User: The target is a zinc ribbon domain-containing protein from a Candidatus Woesearchaeota archaeon, possibly one domain of it. The binder is a 73-residue minibinder.
Target sequence: MRVEYKQKCVRCKKNFVIVTRNTPYPTCHECQKGQMEKEITDPEMKKFFDIPEKFYTENQFLRNIKISYARYGQLTEKQRSAFEKTVIKMKEAKE
Starting binder sequence: SDGLSAEEQKKIMFQIHEENKDLSEEGVAALVKERFSDRELRRIIKAMTDDDVERNYNVFGNNLAPYWTEDDG

Co-folded model of the target and the binder:
Amino acid sequence: MRVEYKQKCVRCKKNFVIVTRNTPYPTCHECQKGQMEKEITDPEMKKFFDIPEKFYTENQFLRNIKISYARYGQLTEKQRSAFEKTVIKMKEAKE
Amino acid sequence: SDGLSAEEQKKIMFQIHEENKDLSEEGVAALVKERFSDRELRRIIKAMTDDDVERNYNVFGNNLAPYWTEDDG
């Protein structure tokens, strides 16, 4: 049986995040949102990151990929593949 | 070398965190950068499954990011 539990964000020490496995550095959306604010101008990447906002609120891996794109202006195929797989898993879990 | 595969090196990378859980995200990434050369880190990243990629980000954050973007060429 898979168990979900809450842990405090390691940055603010205030917000709780839901974790399901080894997430040693749980980080809340609020602490990371500023790093994702850079405008995305590439139409294909705008569409790539156009997923429900709740997914970003709930999943720090998705936020970290978006932050990587904001910083470097590109993603590798492995980053894109893992991001898309996670989005599919989250869509399936909500249905 | 001792014949370590990229898969074995990947396991060692994650084991460094398992042995140093008192360190910050940045601290454990620094130990990984001390243990592995840039070439080895890129080799490990190329060997990652989708689950490994997620774990990498959950454990190291974006502290290994240069080894992701420079290998996109």
Where does the binder sit?

Reply: On two target helices, one around F61 to Y72 and the next from about K78 to K89, plus the loop holding P24 and Y25. Binder helix 4 lies centrally: V53, E54 and Y57 pack on the target's F61, while D50 hydrogen-bonds to its S81. Helices 1 and 2 cover Y25, and helix 5 faces N64 and Y72. The poses are modelled, and the binding changes come from a computational model that scores those predicted interfaces; nothing here is measured.

User: Start with D50K+A65G, in helices 4 and 5. Describe the change in predicted affinity.

Reply: Predicted affinity falls sharply, so the template stays as it is. D50 hydrogen-bonds to the target's S81 and packs on S81, A82 and K85; A65 packs on Y72. The mutant has no dependable pose, so its new contacts can't be read. A likely factor is charge, since K50 would put a positive side chain near the target's K85, but the two mutations aren't separated.

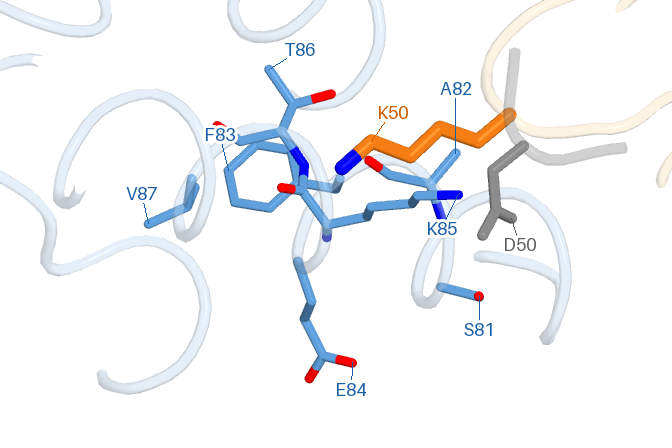
D50K modelled on the earlier design's pose, with the old side chain gray, the new one orange and target residues, including S81, A82 and K85, blue. Each close-up shows one of several predicted models, with close polar atoms joined by dashes; the discussion ignores those that don't recur across predictions.

User: Where does Y57F, in helix 4, land relative to the template?

Reply: Below it, by prediction, and the mutation is dropped. Y57 packs on the target's F61, N64 and I65 and hydrogen-bonds to Q79. F57 keeps the packing, and its backbone gains a hydrogen bond to N64, but the one to Q79 goes. Phenylalanine has no hydroxyl, and that loss probably matters here.

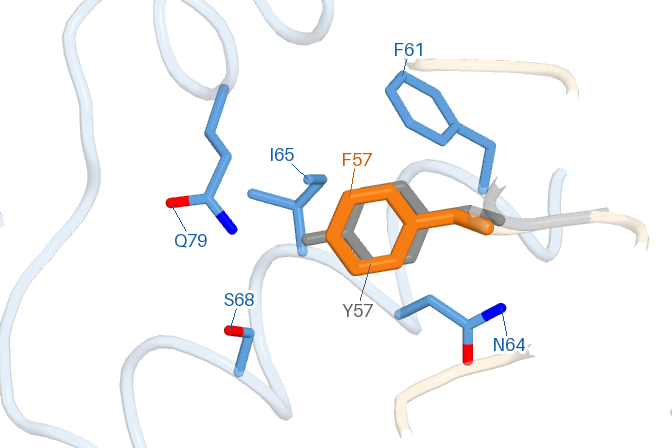
Y57F beside the target's F61, N64, I65, S68 and Q79.

User: Is predicted binding impaired by K46R, at helix 3?

Reply: Not at all; it's predicted to improve, and R46 joins the template. The contacts don't say why. Before and after, the residue's backbone hydrogen-bonds to the target's K78, and neither side chain shows a contact of its own. The positive charge is kept too.

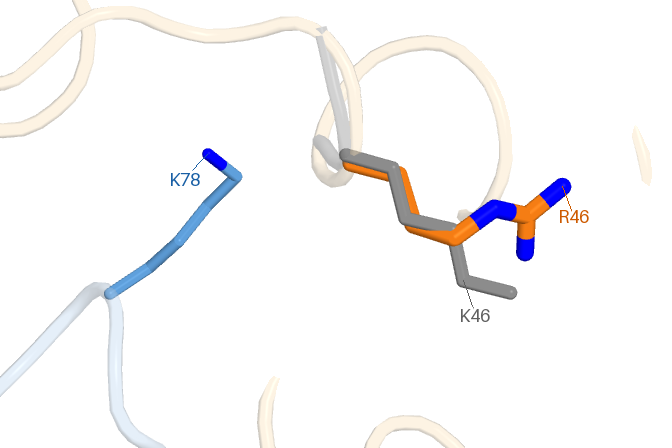
K46R near the target's K78.

User: How does N62L+W68F, in helix 5 and the loop after it, stack up against the template?

Reply: Ahead of it in the predictions, so both mutations are carried forward. N62 makes one hydrogen bond, to the backbone of the target's N64. L62 instead packs on N64, I67, S68 and R71. F68 keeps W68's packing on Q79 and adds K78. The broader hydrophobic contact at 62 is a plausible reason, though the pair was only tried together.

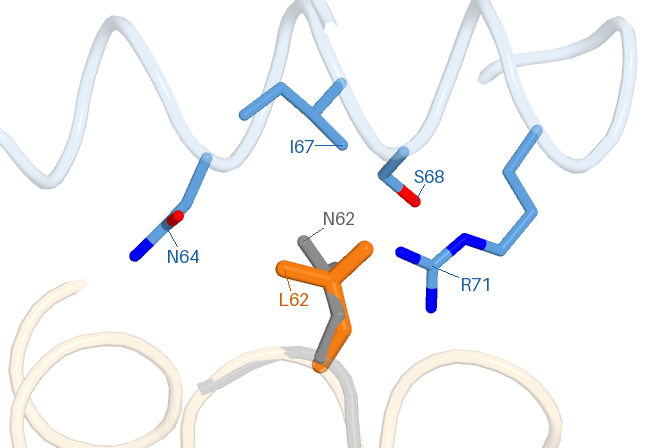
N62L beside the target's N64, I67, S68 and R71.

User: Would V28I, in helix 2, be predicted to bind better or worse than the template?

Reply: Worse, so V28 stays. V28 packs on the target's Y25, whereas I28 only grazes it, and the binder's H17 loses its own packing there. The extra carbon may fit poorly against that ring.

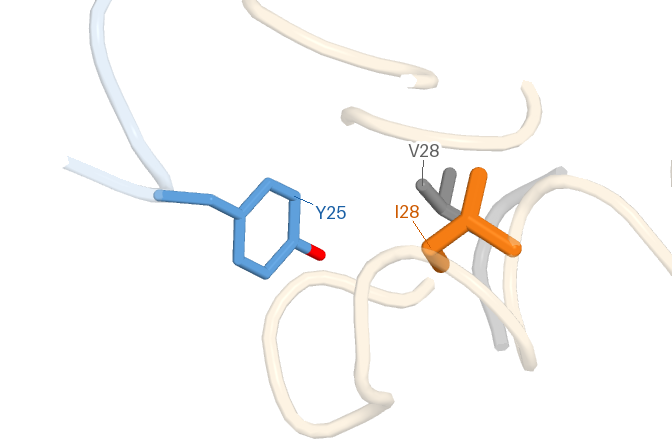
V28I beside the target's Y25.

User: Describe the predicted change from N58D, in helix 4.

Reply: Predicted affinity drops a long way, and the template is unchanged. N58's side chain hydrogen-bonds to the backbone of the target's N22. D58 loses that bond and makes only marginal contact with P24, Y25, Q60 and N64. Elsewhere, binder E54 gains a salt bridge with target R21, while V28 no longer packs on Y25. Losing the bond to N22 is the likeliest cause.

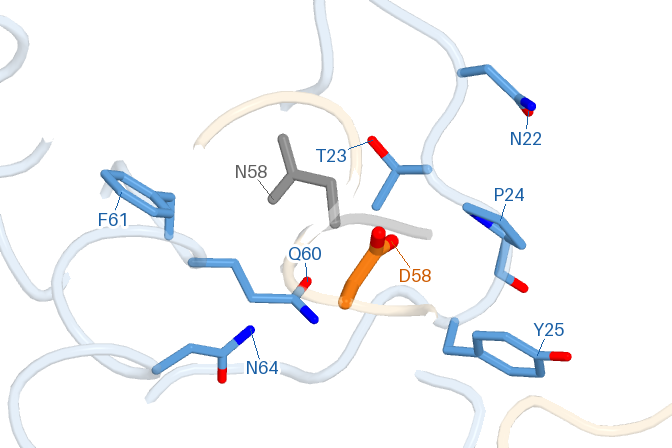
N58D near the target's N22, P24, Y25, Q60 and N64.

User: Where does V53Y+D72Q, in helix 4 and the C-terminal loop, land?

Reply: Far below the template, by prediction, and neither mutation is kept. V53 packs on the target's F61, K78 and A82; D72 has no steady target contact. With no reliable pose for the mutant, the cause stays open. Tyrosine's bulk at 53 is a reasonable suspect, but the pair isn't separated.

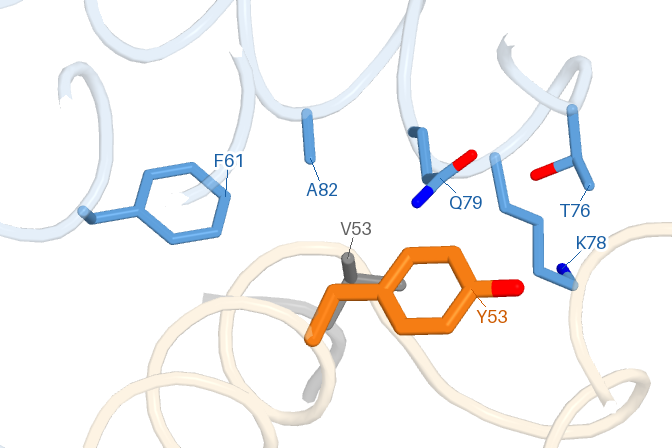
V53Y with the target's F61, T76, K78, Q79 and A82.

User: Is predicted binding impaired by E25K+D50L, in helices 2 and 4?

Reply: Yes, severely, and the template stands. E25 forms a salt bridge with the target's R11 and packs on Y25; D50 hydrogen-bonds to S81 and packs around it. No trustworthy pose emerges for the mutant. K25 would set positive charge against R11, and L50 can't hydrogen-bond through its side chain, so either could contribute.

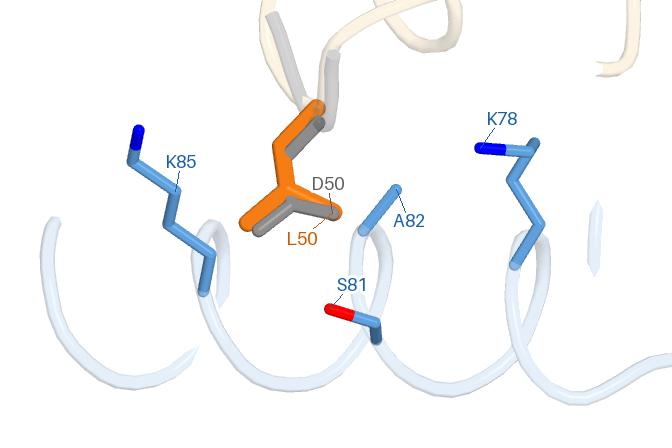
D50L modelled on the earlier design's pose, near the target's K78, S81, A82 and K85.

User: How does V59F, at the end of helix 4, compare with the template?

Reply: Behind it, in the predictions, so V59 remains. Both side chains pack on the target's P24, and no other contact changes. The contacts therefore don't explain the drop.

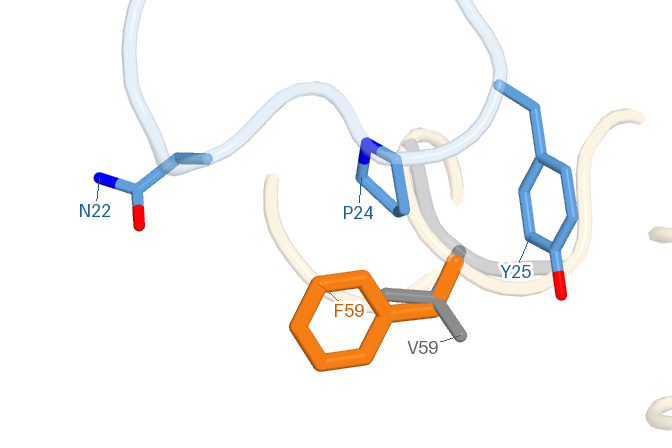
V59F beside the target's N22, P24 and Y25.

User: Would R46G+L62M be predicted to bind better or worse?

Reply: Much worse, and both template residues stay. R46's backbone hydrogen-bonds to the target's K78, and L62 packs on N64, I67, S68 and R71. The mutant gives no usable pose. Glycine makes a helix more flexible, which may hurt at 46, but M62 could share the blame.

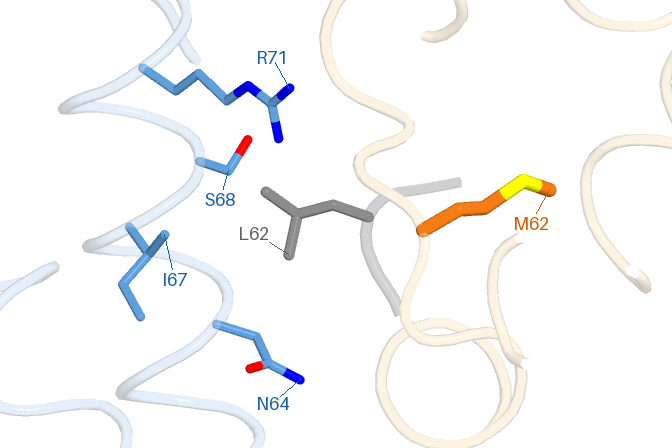
L62M near the target's N64, I67, S68 and R71.

User: Describe the predicted change from I45Q, in helix 3.

Reply: A large fall in predicted affinity, so I45 is retained. That's notable because I45 hardly meets the target, only brushing K78. The mutant's pose is unreliable, so the contacts can't settle it. Perhaps a polar glutamine suits this spot less than a hydrophobic isoleucine.

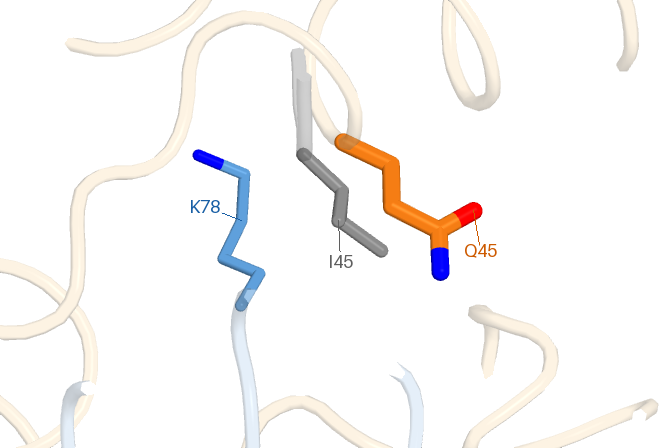
I45Q modelled on the earlier design's pose, near the target's K78.

User: Where does H17I+N58S, in helices 1 and 4, land?

Reply: Far below the template, by prediction, and it isn't adopted. H17 packs on the target's P24 and Y25, but I17 finds no steady contact. S58 loses N58's hydrogen bond to the N22 backbone and only skims N22, Q60 and F61. Both losses may count. For N58, this matches what happens with D58.

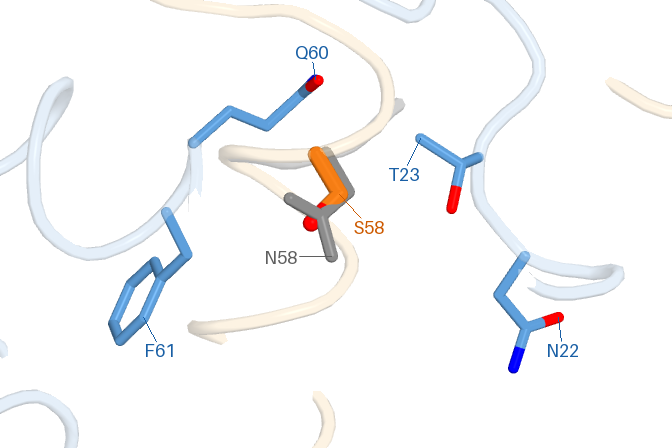
N58S near the target's N22, T23, Q60 and F61.

User: Is predicted binding impaired by E25Q+E54I, in helices 2 and 4?

Reply: No, it's predicted to be enhanced, and both mutations enter the template. Q25 still packs on the target's Y25 and swaps the salt bridge with R11 for a hydrogen bond. I54 keeps E54's packing on F61 but gives up its salt bridge with K89; D51's salt bridge with K89 and V59's packing on P24 also disappear. A hydrophobic side chain suits F61, yet the contact list alone wouldn't predict a gain.

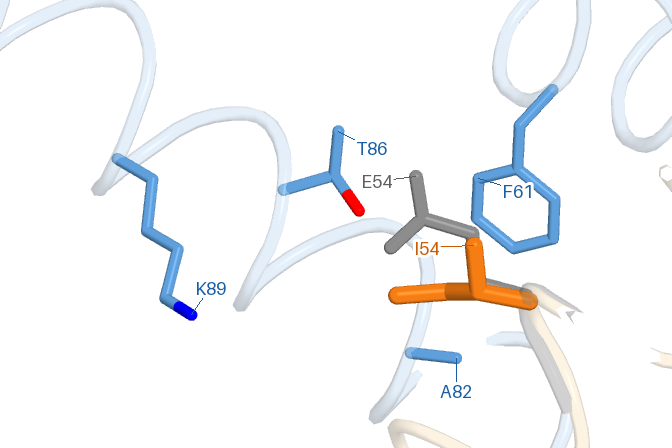
E54I beside the target's F61, A82, T86 and K89.

User: How does D50I+P66I, in helices 4 and 5, stack up?

Reply: Far behind the template, as predicted, so D50 and P66 stay. I50 packs on the target's K78, S81 and A82 but loses the hydrogen bond to S81 and the contact with K85. I66 still packs on Y72. Some contacts appear elsewhere, while V28 leaves Y25 and L62 leaves R71. The lost polar contact at 50 is the clearer suspect, though P66I isn't tested alone.

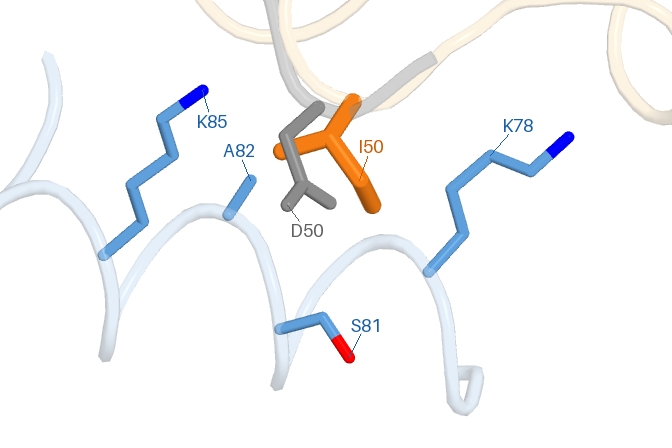
D50I near the target's K78, S81, A82 and K85.

User: Would A65Y, in helix 5, be predicted to bind better or worse?

Reply: Much worse, and A65 stays. Both residues pack on the target's Y72. With Y65, however, Q25 loses its hydrogen bond to R11, V28 its packing on Y25 and L62 its packing on R71. The larger side chain probably shifts the binder, costing more than the ring adds.

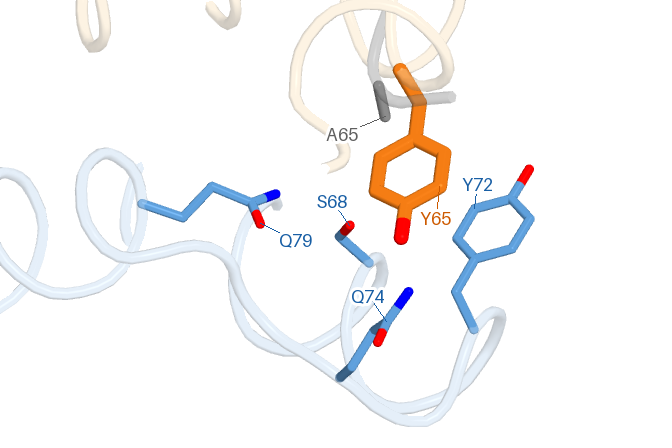
A65Y beside the target's S68, Y72, Q74 and Q79.

User: Describe the predicted change from R39D+F68W, in helix 3 and the loop after helix 5.

Reply: Predicted affinity falls, and the template holds. Position 39 has no steady target contact either way, and W68 packs on Q79 just as F68 does. N58 regains its bond to the N22 backbone, but L62 loses R71. The contacts don't show which mutation matters.

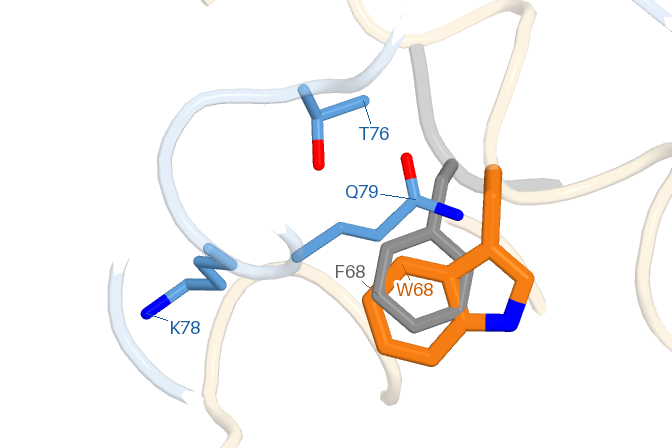
F68W near the target's T76, K78 and Q79.

User: Which design is the overall best?

Reply: The template carrying K46R, N62L, W68F, E25Q and E54I, predicted to bind far better than the starting design.
Final binder sequence: SDGLSAEEQKKIMFQIHEENKDLSQEGVAALVKERFSDRELRRIIRAMTDDDVIRNYNVFGLNLAPYFTEDDG

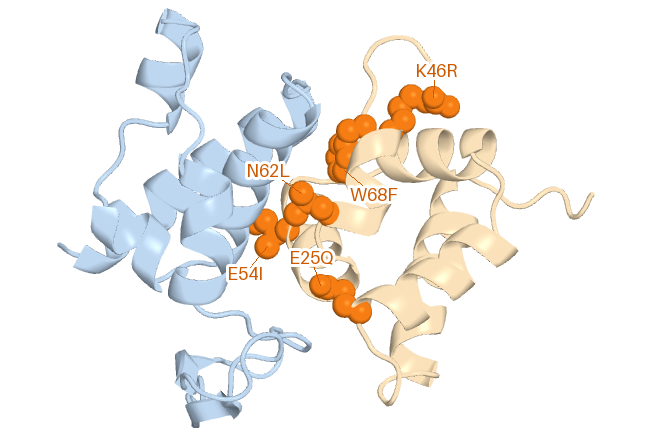
The whole final complex, with the target pale blue, the binder pale orange and the side chains that differ from the start as orange spheres.

User: So what does this target want from a binder?

Reply: The predictions favor a hydrophobic core with polar contacts around it. Against the target's F61, they favor V53 and I54, with Y57 supplying both a ring and a hydroxyl. L62 suits the N64 to R71 stretch, and small A65 suits Y72; tyrosine at 65 is predicted to be costly.

Around that core, keep D50, which hydrogen-bonds to S81: lysine, leucine and isoleucine all coincide with large predicted losses, though each came with a second mutation. Keep N58 for the N22 backbone, as neither aspartate nor serine replaces it. At the Y25 edge, H17 and V28 do the packing, and Q25 can hydrogen-bond to R11. Avoid lysine at 25, with the caveat that it was tried only alongside D50L.

Be wary of added bulk at 28, 59 and 65, and of changing I45 even though it hardly touches the target. Arginine is favored at 46 and phenylalanine at 68, but the contacts don't explain the first, and the second was never tested alone.